Substitutions in a minibinder against a Listeria pentapeptide repeat protein

Target, a pentapeptide repeat-containing protein from Listeria monocytogenes: MNQAELDVVIEKHEKWLRDGYGERANLSYADLRRADLSGANLRGANLSYANLSYADLRRADLSGANLRGANLSYANLSYADLRRADLSGANLRRANL

Starting minibinder, 63 residues: MPKYKYEVYKGKGGYLLIFVIYEPDDEDEPVMVVKVIDVPDDTTREEAEEIGKKYVEELNKNQ

The site lay in the target's loops, covering Arg59 to Asp61, Leu77 to Arg83, Leu87 to Arg94, and Leu97. All structures and effects described here were computed predictions, unverified by measurement. Each candidate carried one substitution in the parent sequence, meaning the best design up to that point.

Swapped into the starting binder, histidine in place of Phe19 impaired predicted binding. Neither version could be placed reliably on the target, so no contact explained the result, although the substitution did make this position in strand 2 more polar. Phe19 was kept.

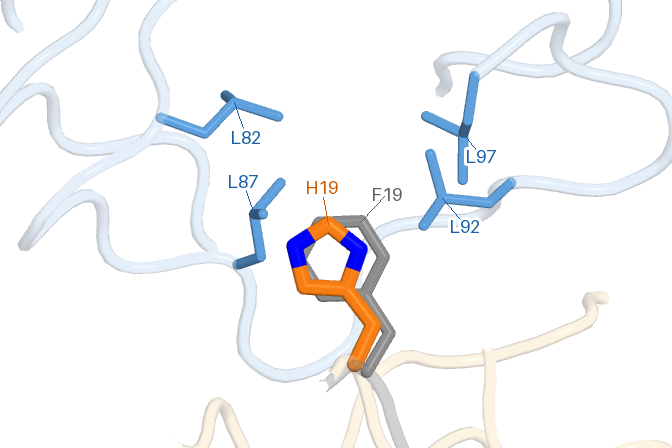
Histidine (orange) in place of binder Phe19 (gray), with target Leu82, Leu87, Leu92 and Leu97 in blue. These views use one predicted model apiece and draw its polar contacts as dashes; a bond that most other predictions lack is treated as absent in the text.

Tyrosine in place of Val31 was predicted to make binding no different. The new ring, in a binder loop, rested against target Leu92 and Arg93, whereas the parent had no dependable placement. These contacts brought no clear advantage, and valine stayed.

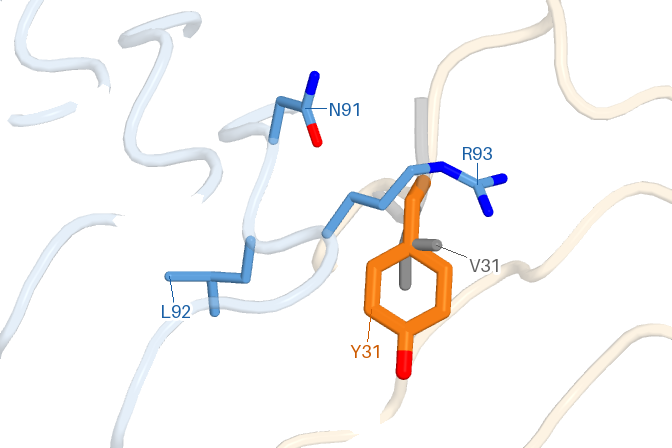
Tyrosine in place of binder Val31, with target Asn91, Leu92 and Arg93.

With tryptophan in place of Val33, the binder's modelled grip loosened. The complex was uncertain before and after, so excess bulk in strand 3 was only a possible reason. The candidate was dropped.

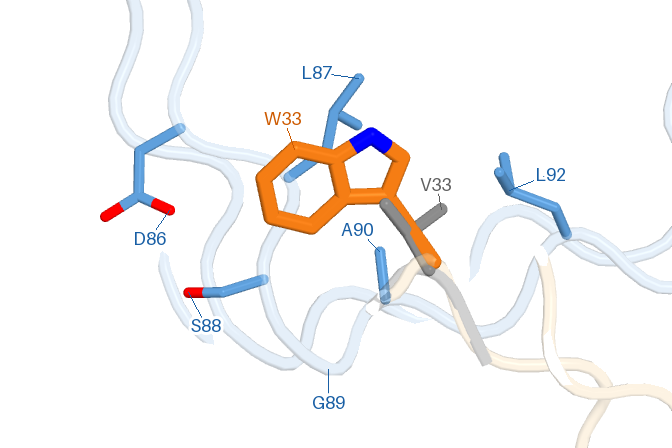
Tryptophan in place of binder Val33, with target Asp86 to Ala90 and Leu92.

Phenylalanine in place of Gly11 was computed to be an affinity-reducing change. It put a large ring where the binder's first strand had no side chain, but neither model was firm enough to show what the ring met. Glycine remained.

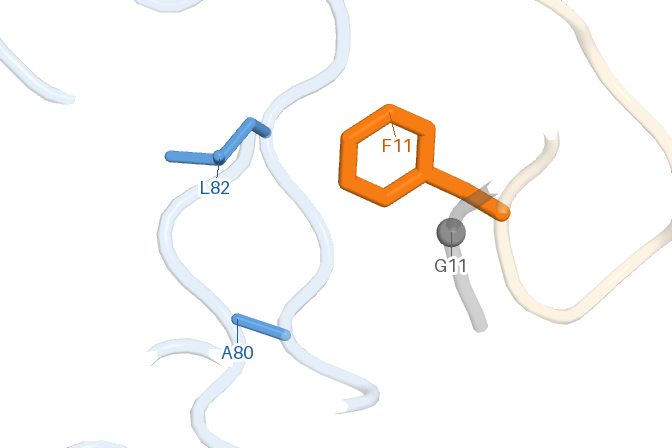
Phenylalanine in place of binder Gly11, with target Ala80 and Leu82.

The predicted interface with leucine in place of Pro30 was plausibly less stable. Losing proline may have made this binder loop more flexible, though there were no trustworthy contacts to compare. The parent was unchanged.

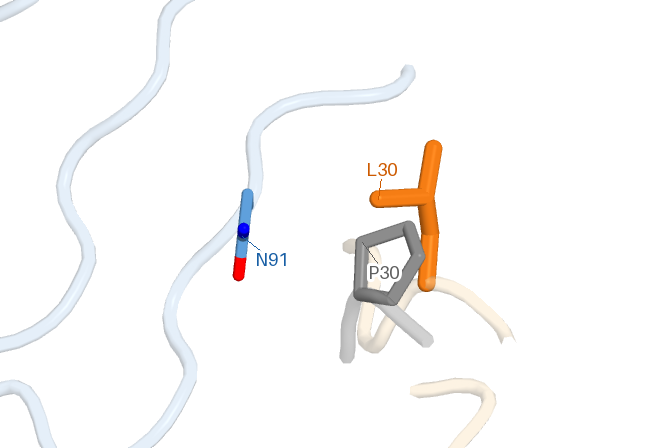
Leucine in place of binder Pro30, with target Asn91.

Tyrosine in place of Asp26 on the binder left expected binding flat against the parent sequence. The parent had no settled position on the target, and the candidate's loop tyrosine only grazed target Arg93. It was not carried forward.

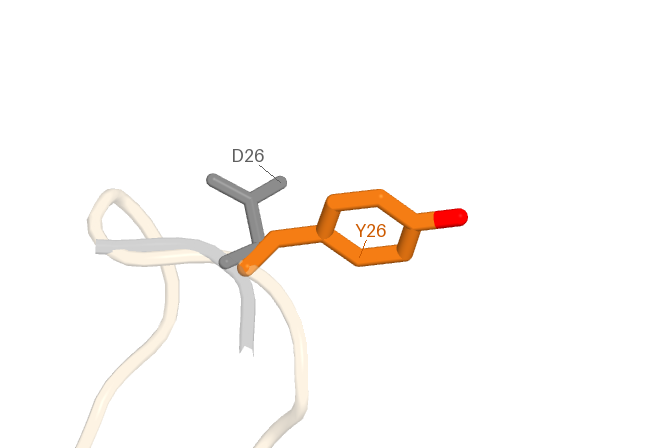
Tyrosine in place of binder Asp26, with no target residue near enough to draw.

Swapped into the parent sequence, serine in place of Tyr15 did not appreciably alter predicted binding. The small polar side chain in binder strand 2 lay against target Arg83, but the parent's uncertain placement allowed no comparison with tyrosine. Tyr15 stayed.

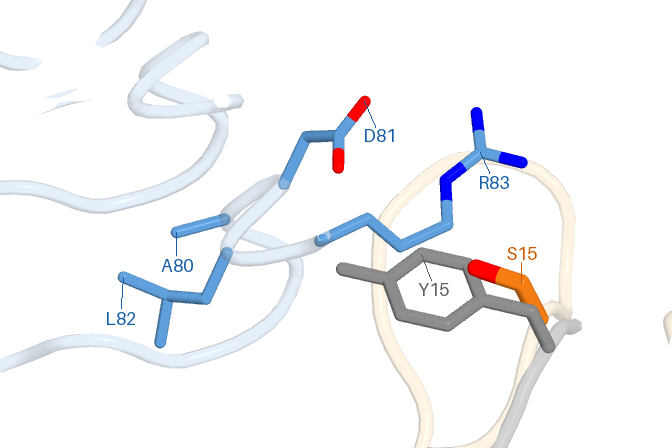
Serine in place of binder Tyr15, with target Ala80 to Arg83.

On this prediction, leucine in place of Met32 made binding far stronger. The previously unsettled binder now took a defined position, with Leu32 in strand 3 against target Asn91. Leucine is hydrophobic like methionine but branched and less flexible, so it may have steadied the strand; that contact alone hardly explained so large a gain. This candidate became the parent sequence.

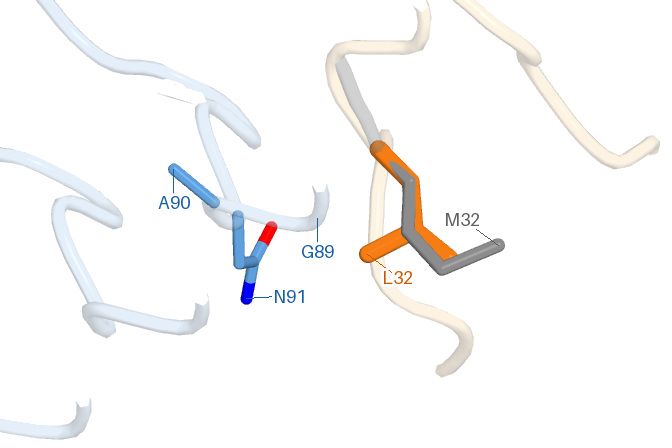
Leucine in place of binder Met32, with target Gly89, Ala90 and Asn91.

The modelled grip loosened with alanine in place of Gln63. Neither residue, at the binder's C-terminus, made lasting contact with the target, leaving the loss unexplained. Glutamine was retained.

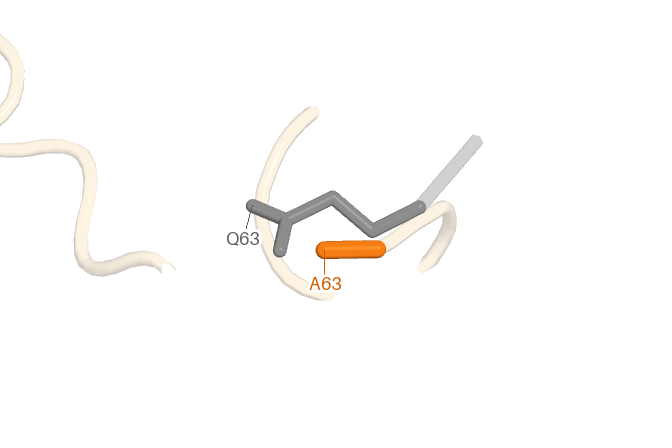
Alanine in place of binder Gln63, with no target residue near enough to draw.

For the binder in complex, valine in place of Leu17 sharply reduced predicted affinity. Leu17, in strand 2, had nestled against target Leu82, and with valine the binder could no longer be positioned reliably. The shorter side chain probably failed to reach its hydrophobic partner. Leucine stayed.

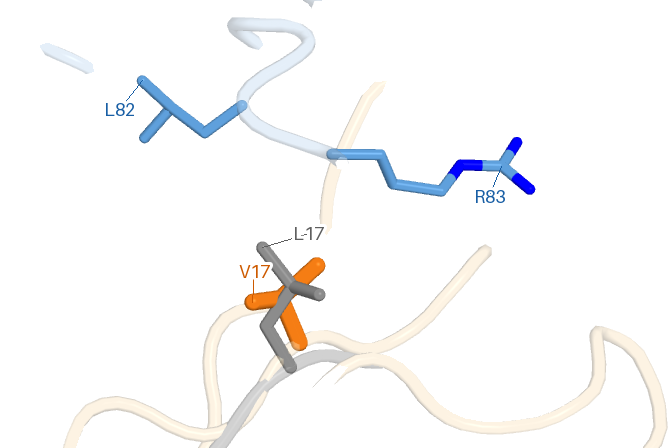
Valine in place of binder Leu17, with target Leu82 and Arg83.

The modelled interface with aspartate in place of Glu23 was plausibly more stable. The glutamate, in a binder loop, had no persistent target contact, whereas aspartate formed a salt bridge with target Arg93. Binder Glu27 meanwhile lost a backbone hydrogen bond to that arginine. Since the charge was unchanged, the shorter side chain presumably positioned it better. Asp23 joined Leu32 in the parent sequence.

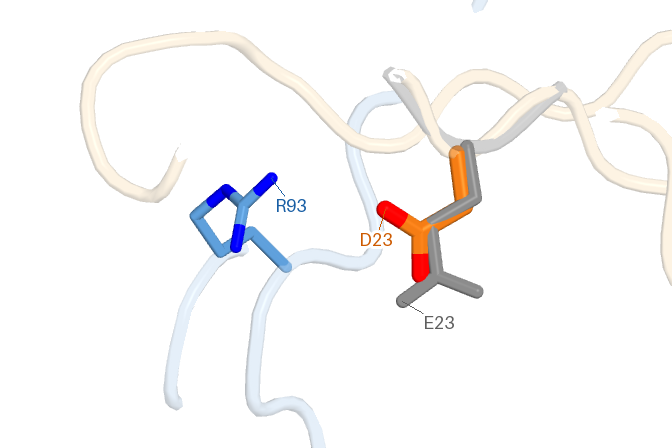
Aspartate in place of binder Glu23, with target Arg93.

Isoleucine in place of Gly11 on the binder sent expected binding far below the parent's. Glycine had brushed target Ala80, and with isoleucine the complex became uncertain. As phenylalanine had also fared poorly here, the position likely lacked room for bulk or needed glycine's backbone freedom. The substitution was discarded.

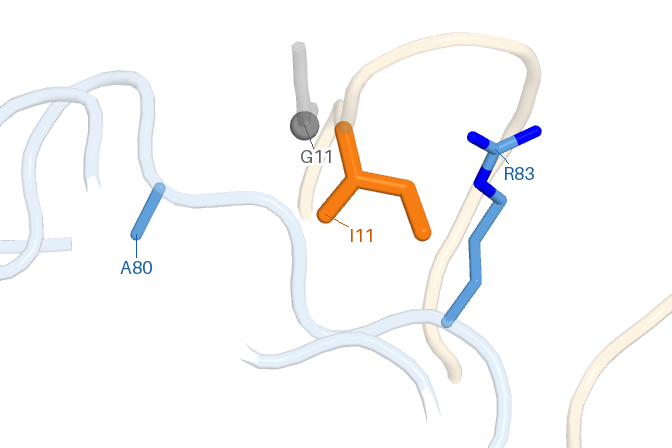
Isoleucine in place of binder Gly11, with target Ala80 and Arg83.

Swapped into the parent sequence, arginine in place of Lys12 boosted predicted binding. This binder loop residue kept its main-chain hydrogen bond with target Ala80. It now also lay against target Asp61, formed a salt bridge with it, and hydrogen-bonded to the backbone of target Arg59. Arginine's broad guanidinium group can engage several partners at once, which probably gave it the advantage over lysine. Elsewhere, binder Glu27 gained a salt bridge with target Arg93. Arg12 was carried forward.

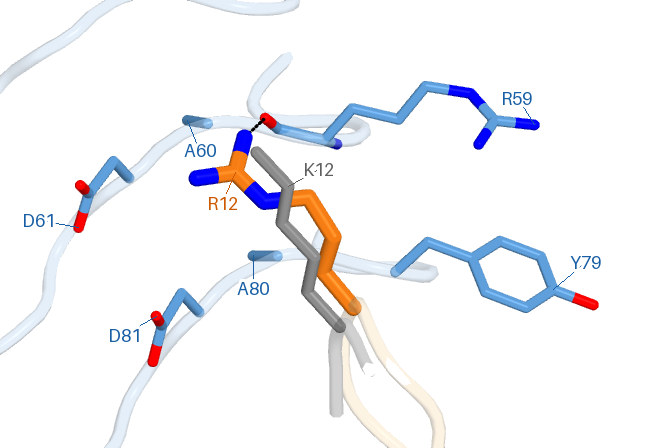
Arginine in place of binder Lys12, with target Arg59 to Asp61 and Tyr79 to Asp81.

Glutamate in place of Asp38 was predicted to leave binding about the same. The aspartate, in a binder loop, had no regular partner on the target, while the longer glutamate hydrogen-bonded to the backbone of target Arg84. A bond at the edge of the site apparently added little, and Asp38 stayed.

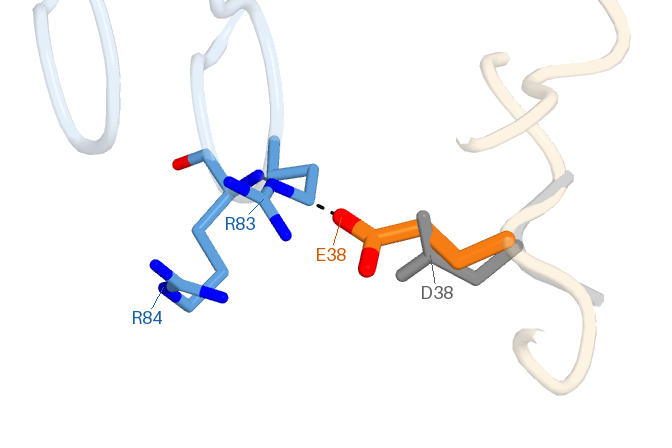
Glutamate in place of binder Asp38, with target Arg83 and Arg84.

With glycine in place of Arg12, the binder's computed grip loosened greatly. The bonds to target Arg59, Asp61 and Ala80 disappeared, leaving glancing contact with target Ala80 and Asp81. Binder Glu27 also lost its salt bridge to target Arg93, suggesting that Arg12 helped seat the wider interface. Arginine was kept.

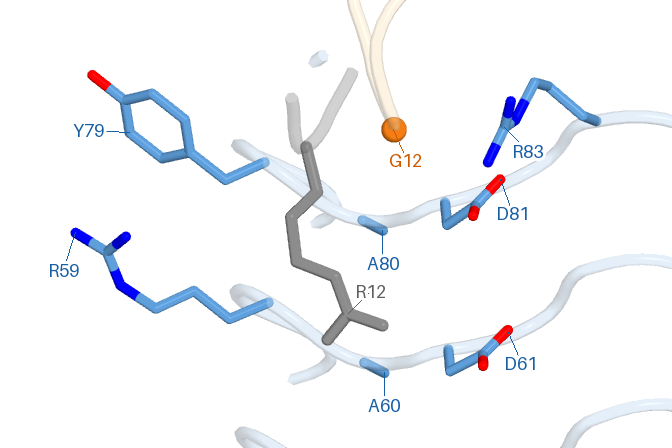
Glycine in place of binder Arg12, with target Arg59 to Asp61, Tyr79 to Asp81 and Arg83.

Aspartate in place of Pro24 was a strongly affinity-reducing change in the model. The loop proline had only skimmed target Arg93, and aspartate held no consistent contact. Farther away, binder Arg12 lost its bonds to target Arg59 and Asp61, and binder Tyr15 lost its hydrogen bond to the backbone of target Ala80. New packing of binder Leu16 against target Leu82 and Arg83 did not compensate, nor did a backbone hydrogen bond from binder Glu27 to target Arg93. Proline, which was retained, may have held the loop in a shape that oriented the whole binder.

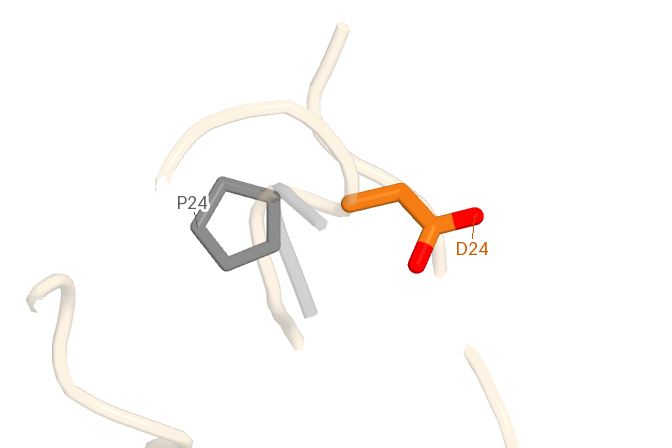
Aspartate in place of binder Pro24, with the old binder overlaid on the new pose and no target residue near enough to draw.

The predicted interface with methionine in place of Leu17 was plausibly as stable as before. Methionine preserved the contact with target Leu82 and also reached target Arg83. Together with the valine result, this suggested that the binder needed at least leucine's reach here but gained little from more. The parent kept leucine.

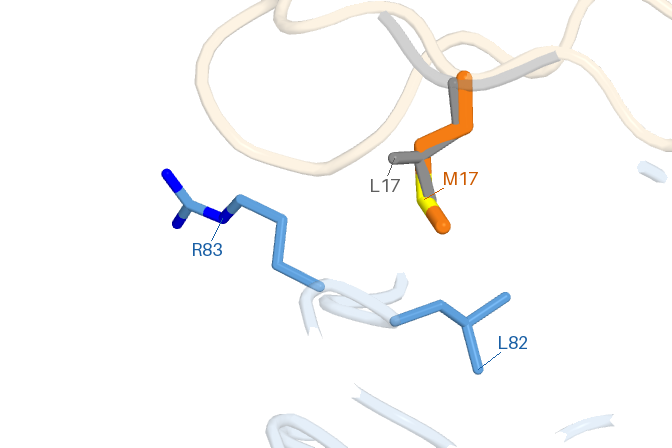
Methionine in place of binder Leu17, with target Leu82 and Arg83.

Phenylalanine in place of Val31 on the binder brought expected binding down steeply. Like valine, it made backbone hydrogen bonds with target Asn91 and Leu92 and leaned on target Arg93, but binder Asp23 and Glu27 both lost their salt bridges to that arginine. The ring may have disturbed the arginine's position. Tyrosine had been neutral here earlier, perhaps because that parent had no established bridges to lose. Valine remained.

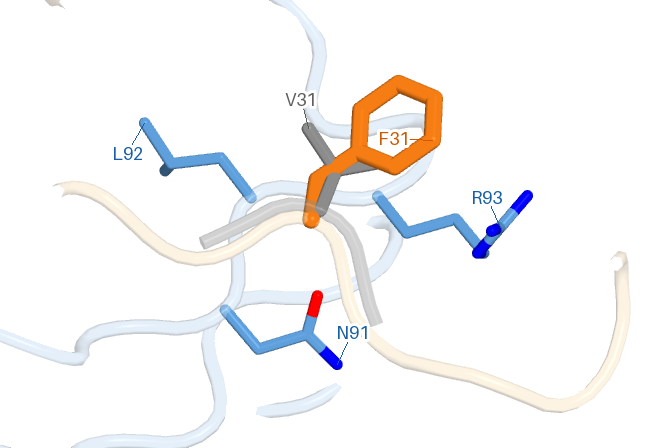
Phenylalanine in place of binder Val31, with target Asn91, Leu92 and Arg93.

The best design combined leucine in place of Met32, aspartate in place of Glu23 and arginine in place of Lys12. It was predicted to bind far better than the start, with a confidently modelled interface.

Final sequence: MPKYKYEVYKGRGGYLLIFVIYDPDDEDEPVLVVKVIDVPDDTTREEAEEIGKKYVEELNKNQ

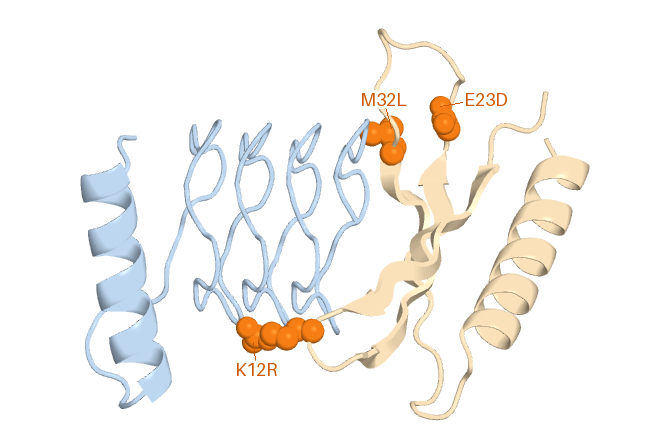
The final complex, with the target pale blue, the binder pale orange and the substituted side chains as orange spheres.

The predictions favored a hydrophobic center flanked by charged anchors. Binder Tyr9, Leu17, Phe19, Val33 and Val36 together covered target Leu82, Leu87, Leu92 and Leu97. Binder Val31 and Val33 paired their backbones with the target's, and leucine was preferred between them, against target Asn91. Binder Tyr9 and Tyr15 added hydrogen bonds to the target backbone around Ala80. On one flank, the models favored arginine at binder position 12, facing target Asp61. On the other, they favored the acidic binder residues Asp23 and Glu27 around target Arg93, with Glu27 also reaching target Arg94.

Within the binder, the predictions argued against bulk at Gly11 or Val33, shortening Leu17, histidine at Phe19, stripping the side chain from Arg12, and an aromatic ring at Val31 once the neighboring salt bridges had formed. They also favored keeping Pro24, Pro30 and Gln63, despite their limited or absent contact with the target.